Recognition of a CBS domain-containing protein by a helical minibinder

An arginine stands out in the binding site of this CBS domain-containing protein from Gammaproteobacteria. On a surface rich in leucine and valine, it offers a partner a positive charge, hydrogen-bond donors and a hydrocarbon stem to lean against.

Target sequence: MKTLPLSKLDTADHLVTPQQFDDIDQDSPALSLMTDFRQHRPHAVGAAAPALGVARLMATEEVDSKLVVDHHRELIGLLTRERLSEQSLLVAQVTMGIDRESLTAADLMLPRNAMPALDYRDLERATVADLVATLQEAGEPYCLVRDQEHQQIRGLISMRELSERLHQQLSIKPKASVLKVLNQALN

Starting binder: MKREIISALIDLFIMEEKEFKEDFEEEWIEALKMLQPLVKDGKPPSKKEKKEDFKKLEELLEKVEKKRQ

The predicted pose of the binder on its target:
């Protein structure tokens, strides 16, 4: 039996992440950018969770988003860091007429019926370039991946992760119009 | 529908935080309060009585959406 030598770290030694070893480009398979829920438990919160508490939890966990689920743990929306900003909280407070401490994850979330989704089979045949173009054209920084055949929500795609892994600043121009939504509600 | 309205407003103001905060805060707050009956209670105003009250909100939204283009 032979013992291995131990040593001390050098101050020049750097901590690495999996992304530093990924050789991803625009021709790579789009599936390589999906957070796969078969491999990674989804980060989720309940609909009634206090929004301020979720903001602290996301900061502690260093995550950019959480799925919002109901009592049956079925998806009802997506809550992102930006939707928990001071301004987002103010908009919700004023529009709903309630105090900040009473706001919940469900109040601030992007609702399920407004969330974009790609089918898993389409994603299997796609490249990173196809995915970037899809998200940019839709004006959406996040996208779910569904397996329509099995009625499963299989994963999440993030433009931030795309940008980091491609080493590119990818821009999103929102296409949704508040005036359109408001007119539909009033008519 | 209330979730969709709130979500759309949040999306709009995520990108315009600087301008909302500095130049239009009080004006925006008063305009957004006009949505409370619809958003909170699901009770739309009468079409005739509220179209004039909503005109200010629509003008503000047009300004911001024009900048986003």
């Amino acid at each position: 039996m032979k013992t291995l030598p131990l040593s001390k770290l050098d101050t020049a030694d750097h901590l690495v992440t999996p992304q530093q070893f990924d050789d991803i480009d625009q021709d790579s398979p789009a599936l390589s950018l999906m957070t796969d829920f078969r491999q990674h438990r989804p980060h989720a919160v309940g609909a009634a969770a206090p929004a301020l508490g979720v903001a602290r939890l996301m900061a502690t966990e260093e995550v950019d988003s959480k799925l919002v689920v109901d009592h049956h743990r079925e998806l009802i929306g997506l809550l992102t860091r930006e939707r928990l900003s001071e301004q987002s909280l103010l908009v919700a407070q004023v529009t709903m007429g309630i105090d900040r401490e009473s706001l919940t994850a469900a109040d601030l979330m992007l609702p399920r019926n407004a969330m974009p989704a790609l089918d898993y089979r389409d994603l299997e045949r796609a490249t990173v370039a196809d995915l970037v173009a899809t998200l940019q054209e839709a004006g959406e920084p996040y996208c779910l991946v569904r397996d329509q055949e099995h009625q499963q929500i299989r994963g999440l795609i993030s433009m931030r992760e795309l940008s980091e892994r491609l080493h590119q600043q990818l821009s999103i121009k929102p296409k949704a119009s508040v005036l359109k939504v408001l007119n539909q509600a009033l008519n | 529908m209330k979730r969709e309205i709130i979500s759309a407003l949040i999306d709009l103001f995520i990108m315009e935080e600087k301008e909302f905060k500095e130049d239009f805060e009080e004006e925006w707050i008063e305009a957004l309060k006009m949505l409370q009956p619809l958003v909170k209670d699901g009770k739309p105003p009468s079409k005739k009585e509220k179209k004039e009250d909503f005109k200010k909100l629509e003008e503000l939204l047009e300004k911001v959406e024009k900048k986003r283009q």

The binder has 69 residues, so every higher residue number below belongs to the target. Its first helix surrounds the arginine, R83, with S7, I10, D11 and I14, and later runs past target residues V94 to G97. Its second helix lies against target V178, L179 and L186. Every structure and outcome described here comes from computational prediction, and none from measurement. Each mutant is made from the best design so far, the incumbent, and compared with it.

1. I to Q at position 10, in the first helix, is predicted to weaken binding. The isoleucine rests against target R83 and L108. Glutamine still reaches L108 and forms hydrogen bonds to R83 and S88, while binder S7 loses touch with P111. The new bonds probably fail to repay the cost of taking an amide out of water and placing it on a partly nonpolar surface.

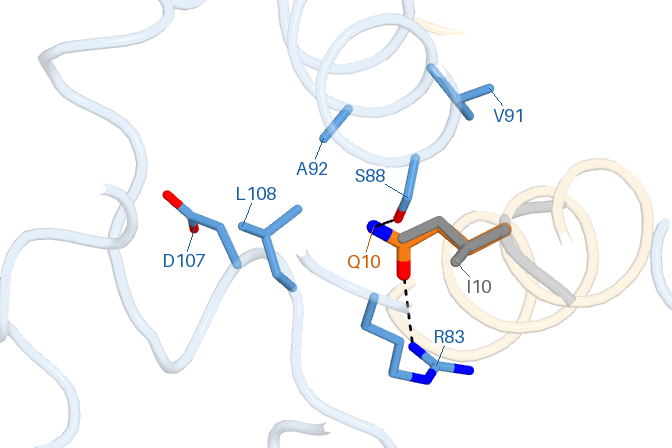
I to Q at position 10, with the old side chain in gray, the new one in orange, and target residues including R83, S88 and L108 in blue. Dashes in these pictures mark polar contacts in a single prediction; some don't hold up in repeat predictions, and the text doesn't count them.

2. With Q to H at position 36, the mutant underperforms badly in silico. Late in the first helix, the glutamine donates a hydrogen bond to the backbone of target V94 and lies against G97. The histidine mutant has no reliably placed complex, so it is only an inference that a rigid ring cannot match the reach and geometry of the amide.

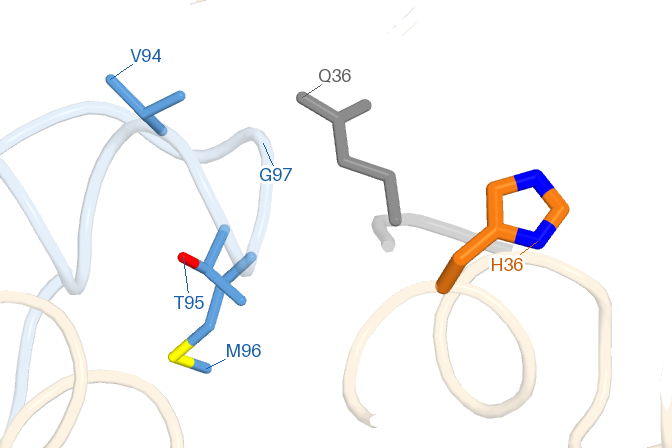
Q to H at position 36 beside target V94 to G97, with the mutant laid onto the earlier design's pose.

3. F to L at position 13 is predicted to weaken binding greatly. This first-helix phenylalanine covers target Q87 and V91, and its backbone forms a hydrogen bond with Q87. Leucine yields no trustworthy bound arrangement to inspect, but hydrophobic character alone seems insufficient here.

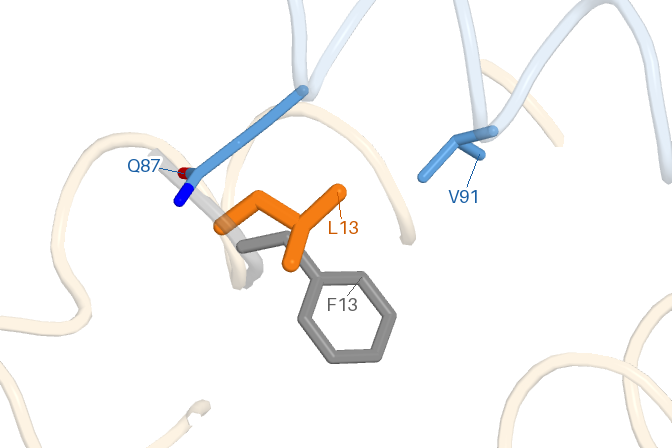
F to L at position 13, with target Q87 and V91.

4. The mutant carrying S to N at position 7 underperforms by a wide margin in silico. Serine, early in the first helix, hydrogen-bonds to target R83 and fits against P111. Asparagine is also polar but needs more room. Crowding is a plausible cause, although the modelled complex is too uncertain to show it.

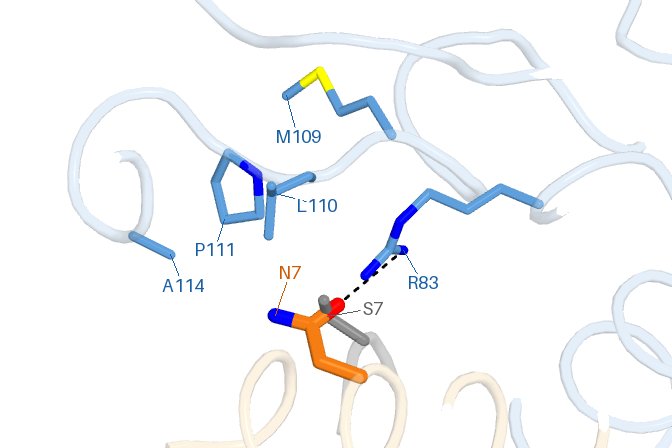
S to N at position 7, near target R83, M109, L110 and P111.

5. M to L at position 15 leaves predicted binding about the same. From the first helix, either side chain meets the ring of target P174, and the mutant adds a contact between binder Q36 and T95. The proline appears content with either nonpolar partner of this size. The incumbent keeps its methionine.

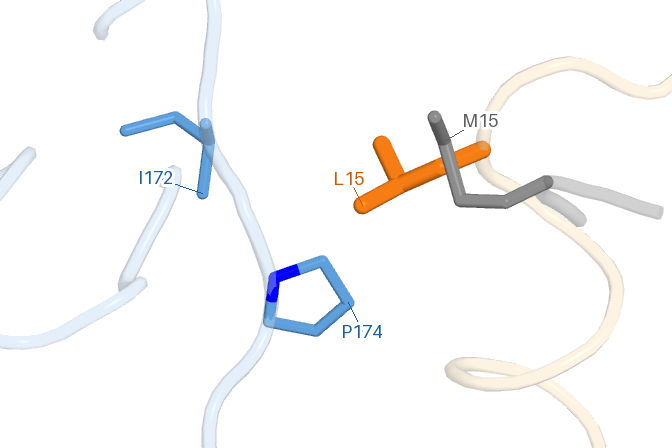
M to L at position 15, with target I172 and P174.

6. Changing I to S at position 5 is predicted to weaken binding sharply. The isoleucine, near the start of the first helix, sits against target A185, whereas the serine mutant cannot be placed with confidence. A small hydroxyl side chain presumably leaves that nonpolar patch uncovered.

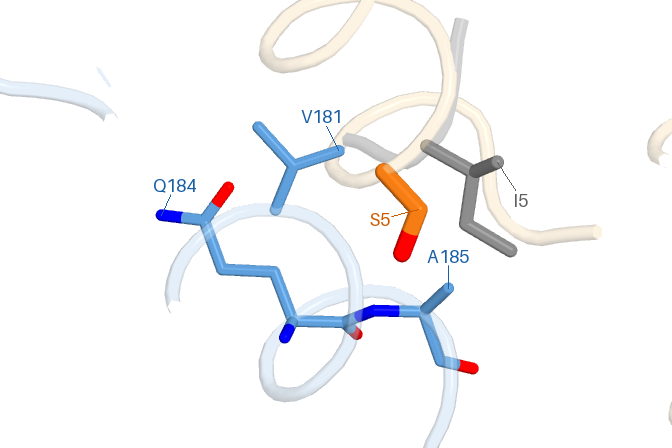
I to S at position 5, with target V181, Q184 and A185.

7. I to Y at position 14 underperforms severely in silico. In the incumbent, this first-helix residue lies along target E82 and R83. No dependable pose emerges with tyrosine, whose long, flat side chain may not fit a space that suits a compact, branched one. The starting design remains the incumbent.

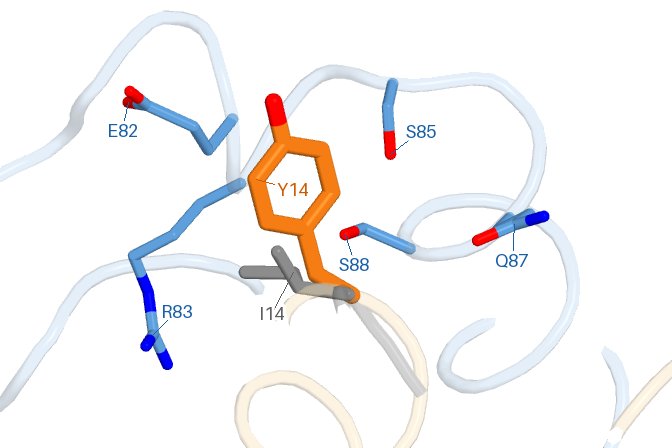
I to Y at position 14, near target E82, R83, S85 and Q87.

8. E to K at position 25 is predicted to strengthen binding, and the mutant becomes the incumbent. The glutamate, in the first helix, has no lasting contact with the target. Lysine only grazes target L90, and binder L32 loses its contact with V94. These contacts do not explain the gain, which might come from longer-range effects of reversing the charge.

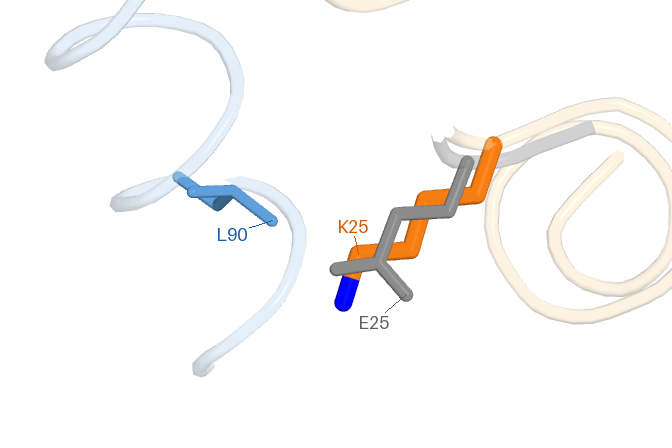
E to K at position 25, with target L90.

9. Made alongside K25, F to N at position 13 underperforms heavily in silico. The ring's contacts with target Q87 and V91 give way to a glancing touch on Q87. Binder L32 gains V91 and V94, but M15 leaves P174, and E65 and R68 lose hydrogen bonds to S177 and the A176 backbone. In this setting the amide seems to find no partner that makes up for the ring, and F13 stays.

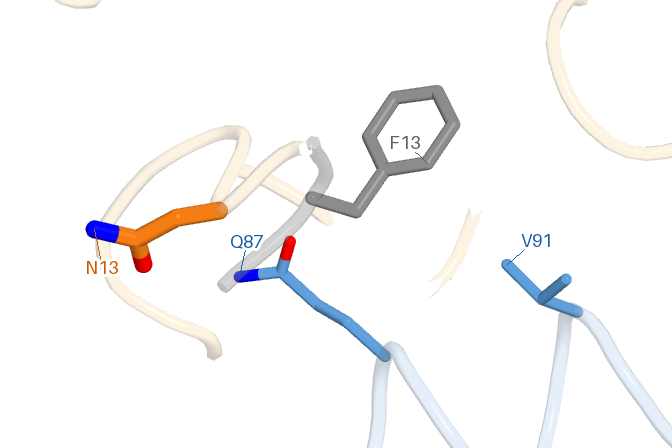
F to N at position 13, with target Q87 and V91.

10. R to K at position 68, at the end of the second helix, is predicted to weaken binding. In the incumbent, arginine hydrogen-bonds to the backbone of target P174 and A176, while lysine makes no persistent contact. Binder E65 also loses its bond to S177, and contacts around target V91 to G97 rearrange. Since the charge is unchanged, the likely difference is the guanidinium group, which can bridge neighbouring carbonyls.

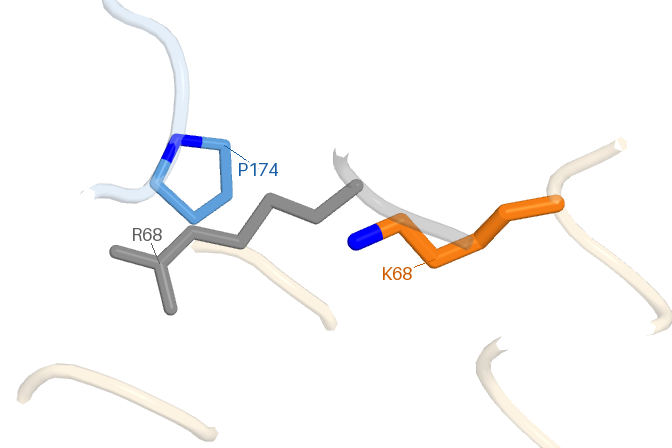
R to K at position 68 near target P174, with the old binder laid onto the new pose.

11. With D to F at position 53, the mutant outperforms the incumbent in silico and replaces it. The aspartate, in the second helix, does not steadily engage the target, but phenylalanine reaches target L182 and L186. Binder L35 moves from T95 to L186 and L32 gains V91 and V94, while R3 and L9 lose their packing against A106 and V178. Burying an aromatic ring against leucines plausibly accounts for the gain. Both K25 and F53 are carried forward.

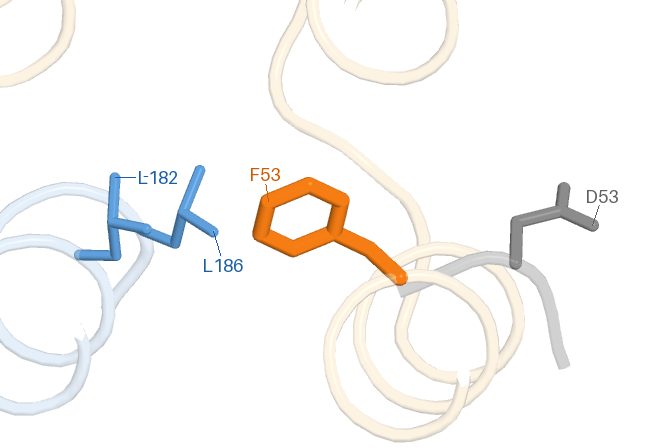
D to F at position 53 near target L182 and L186, with the old binder laid onto the new pose.

12. A to I at position 8 underperforms in silico. Alanine touches target V181, and isoleucine extends to L182 as well. However, binder M1 and I5 both leave A185, with I5 moving to L186, and E4 loses its hydrogen bond to N113. The added bulk seems to displace the start of the first helix.

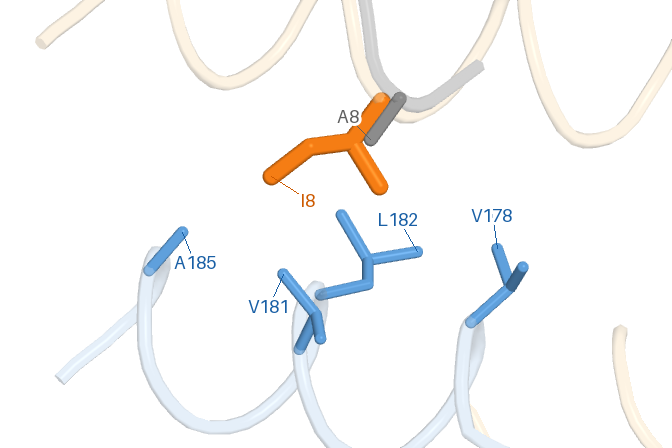
A to I at position 8, with target V178, V181, L182 and A185.

13. Changing L to R at position 38 is predicted to weaken binding. The leucine, late in the first helix, lies against target L186, whereas arginine finds no stable partner on the target. Binder R3 gains contact with A106 and I5 with L186, but M1 parts from A185 and A8 from V181. A charged group is probably a poor substitute in the nonpolar cluster around L186.

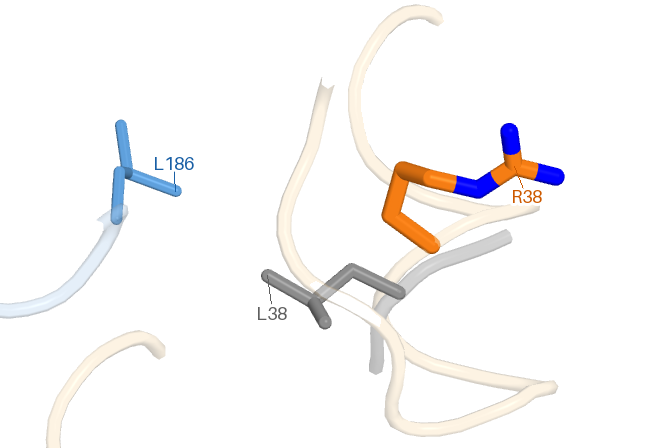
L to R at position 38, with target L186.

14. The mutant with Q to N at position 36 underperforms greatly in silico. Glutamine bonds to the backbone of target V94 and touches T95 and G97. Asparagine bonds to the backbone of V94, T95 and M96, yet gives up G97, and binder V39 comes away from M96. The contacts do not readily explain so large a loss. Taken with the histidine result, it suggests that glutamine's length and shape matter more than extra hydrogen bonds.

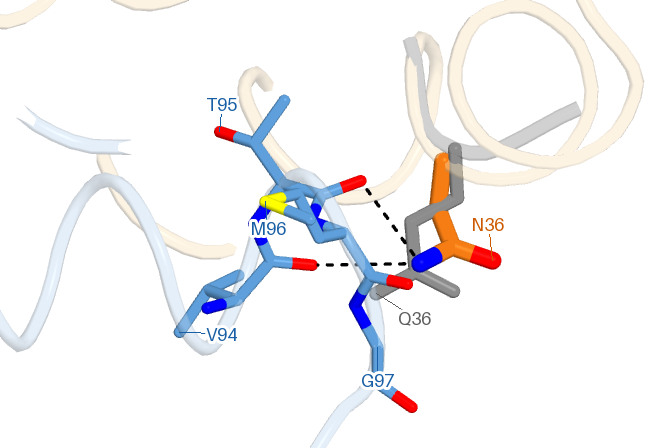
Q to N at position 36, with target V94, T95, M96 and G97.

15. Made alongside K25 and F53, F to N at position 13 is predicted to strengthen binding greatly, and the change is kept. Like the ring before it, asparagine lies against target Q87 and V91, and it now hydrogen-bonds to both Q87 and S88. Binder D11 gains a salt bridge to K173 and contact with V178, and I14 meets R83, although F20 leaves Q87 and L90. This design differs from mutant 9 only at position 53, so the predicted benefit depends on F53. That ring may seat the binder so that the amide can reach its polar partners.

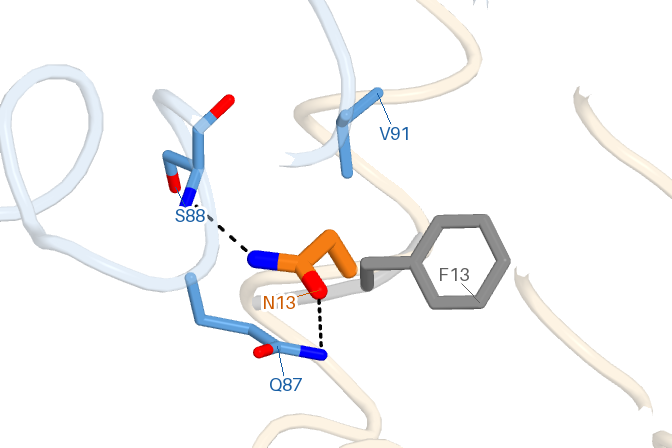
F to N at position 13, with target Q87, S88 and V91.

The best design overall combines E to K at position 25, D to F at position 53 and F to N at position 13. It far outperforms the starting binder in silico, and its interface is predicted with confidence.

Final sequence: MKREIISALIDLNIMEEKEFKEDFKEEWIEALKMLQPLVKDGKPPSKKEKKEFFKKLEELLEKVEKKRQ

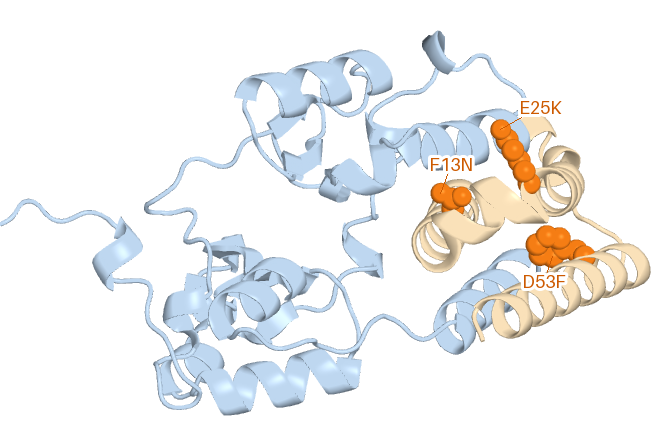
The whole final complex, with the target in pale blue, the binder in pale orange, and the side chains that differ from the start as orange spheres.

Around target R83, the predictions favor a closely fitted set of binder side chains: a small hydroxyl at position 7 and branched hydrocarbons at 10 and 14, with D11, which is never varied, supplying a salt bridge. Along target V181 to L186 they favor nonpolar cover from I5, L38 and F53, with a small alanine at position 8. The target backbone is best met by glutamine at 36. Arginine is preferred to lysine at 68, although in the final model it lacks its earlier backbone bonds and sits near the like charge of target K175. Position 15 accepts methionine or leucine, and lysine is favored over glutamate at 25 for reasons the contacts leave open.

The changes to avoid are those predicted to weaken binding: polar or charged groups in place of the hydrocarbons at 5, 10 and 38, added bulk at 7, 8 and 14, leucine at 13, and near matches for glutamine at 36. Position 13 has to be chosen together with position 53. The predictions favor phenylalanine there while 53 is aspartate, and asparagine, bonded to target Q87 and S88, once F53 rests against L186.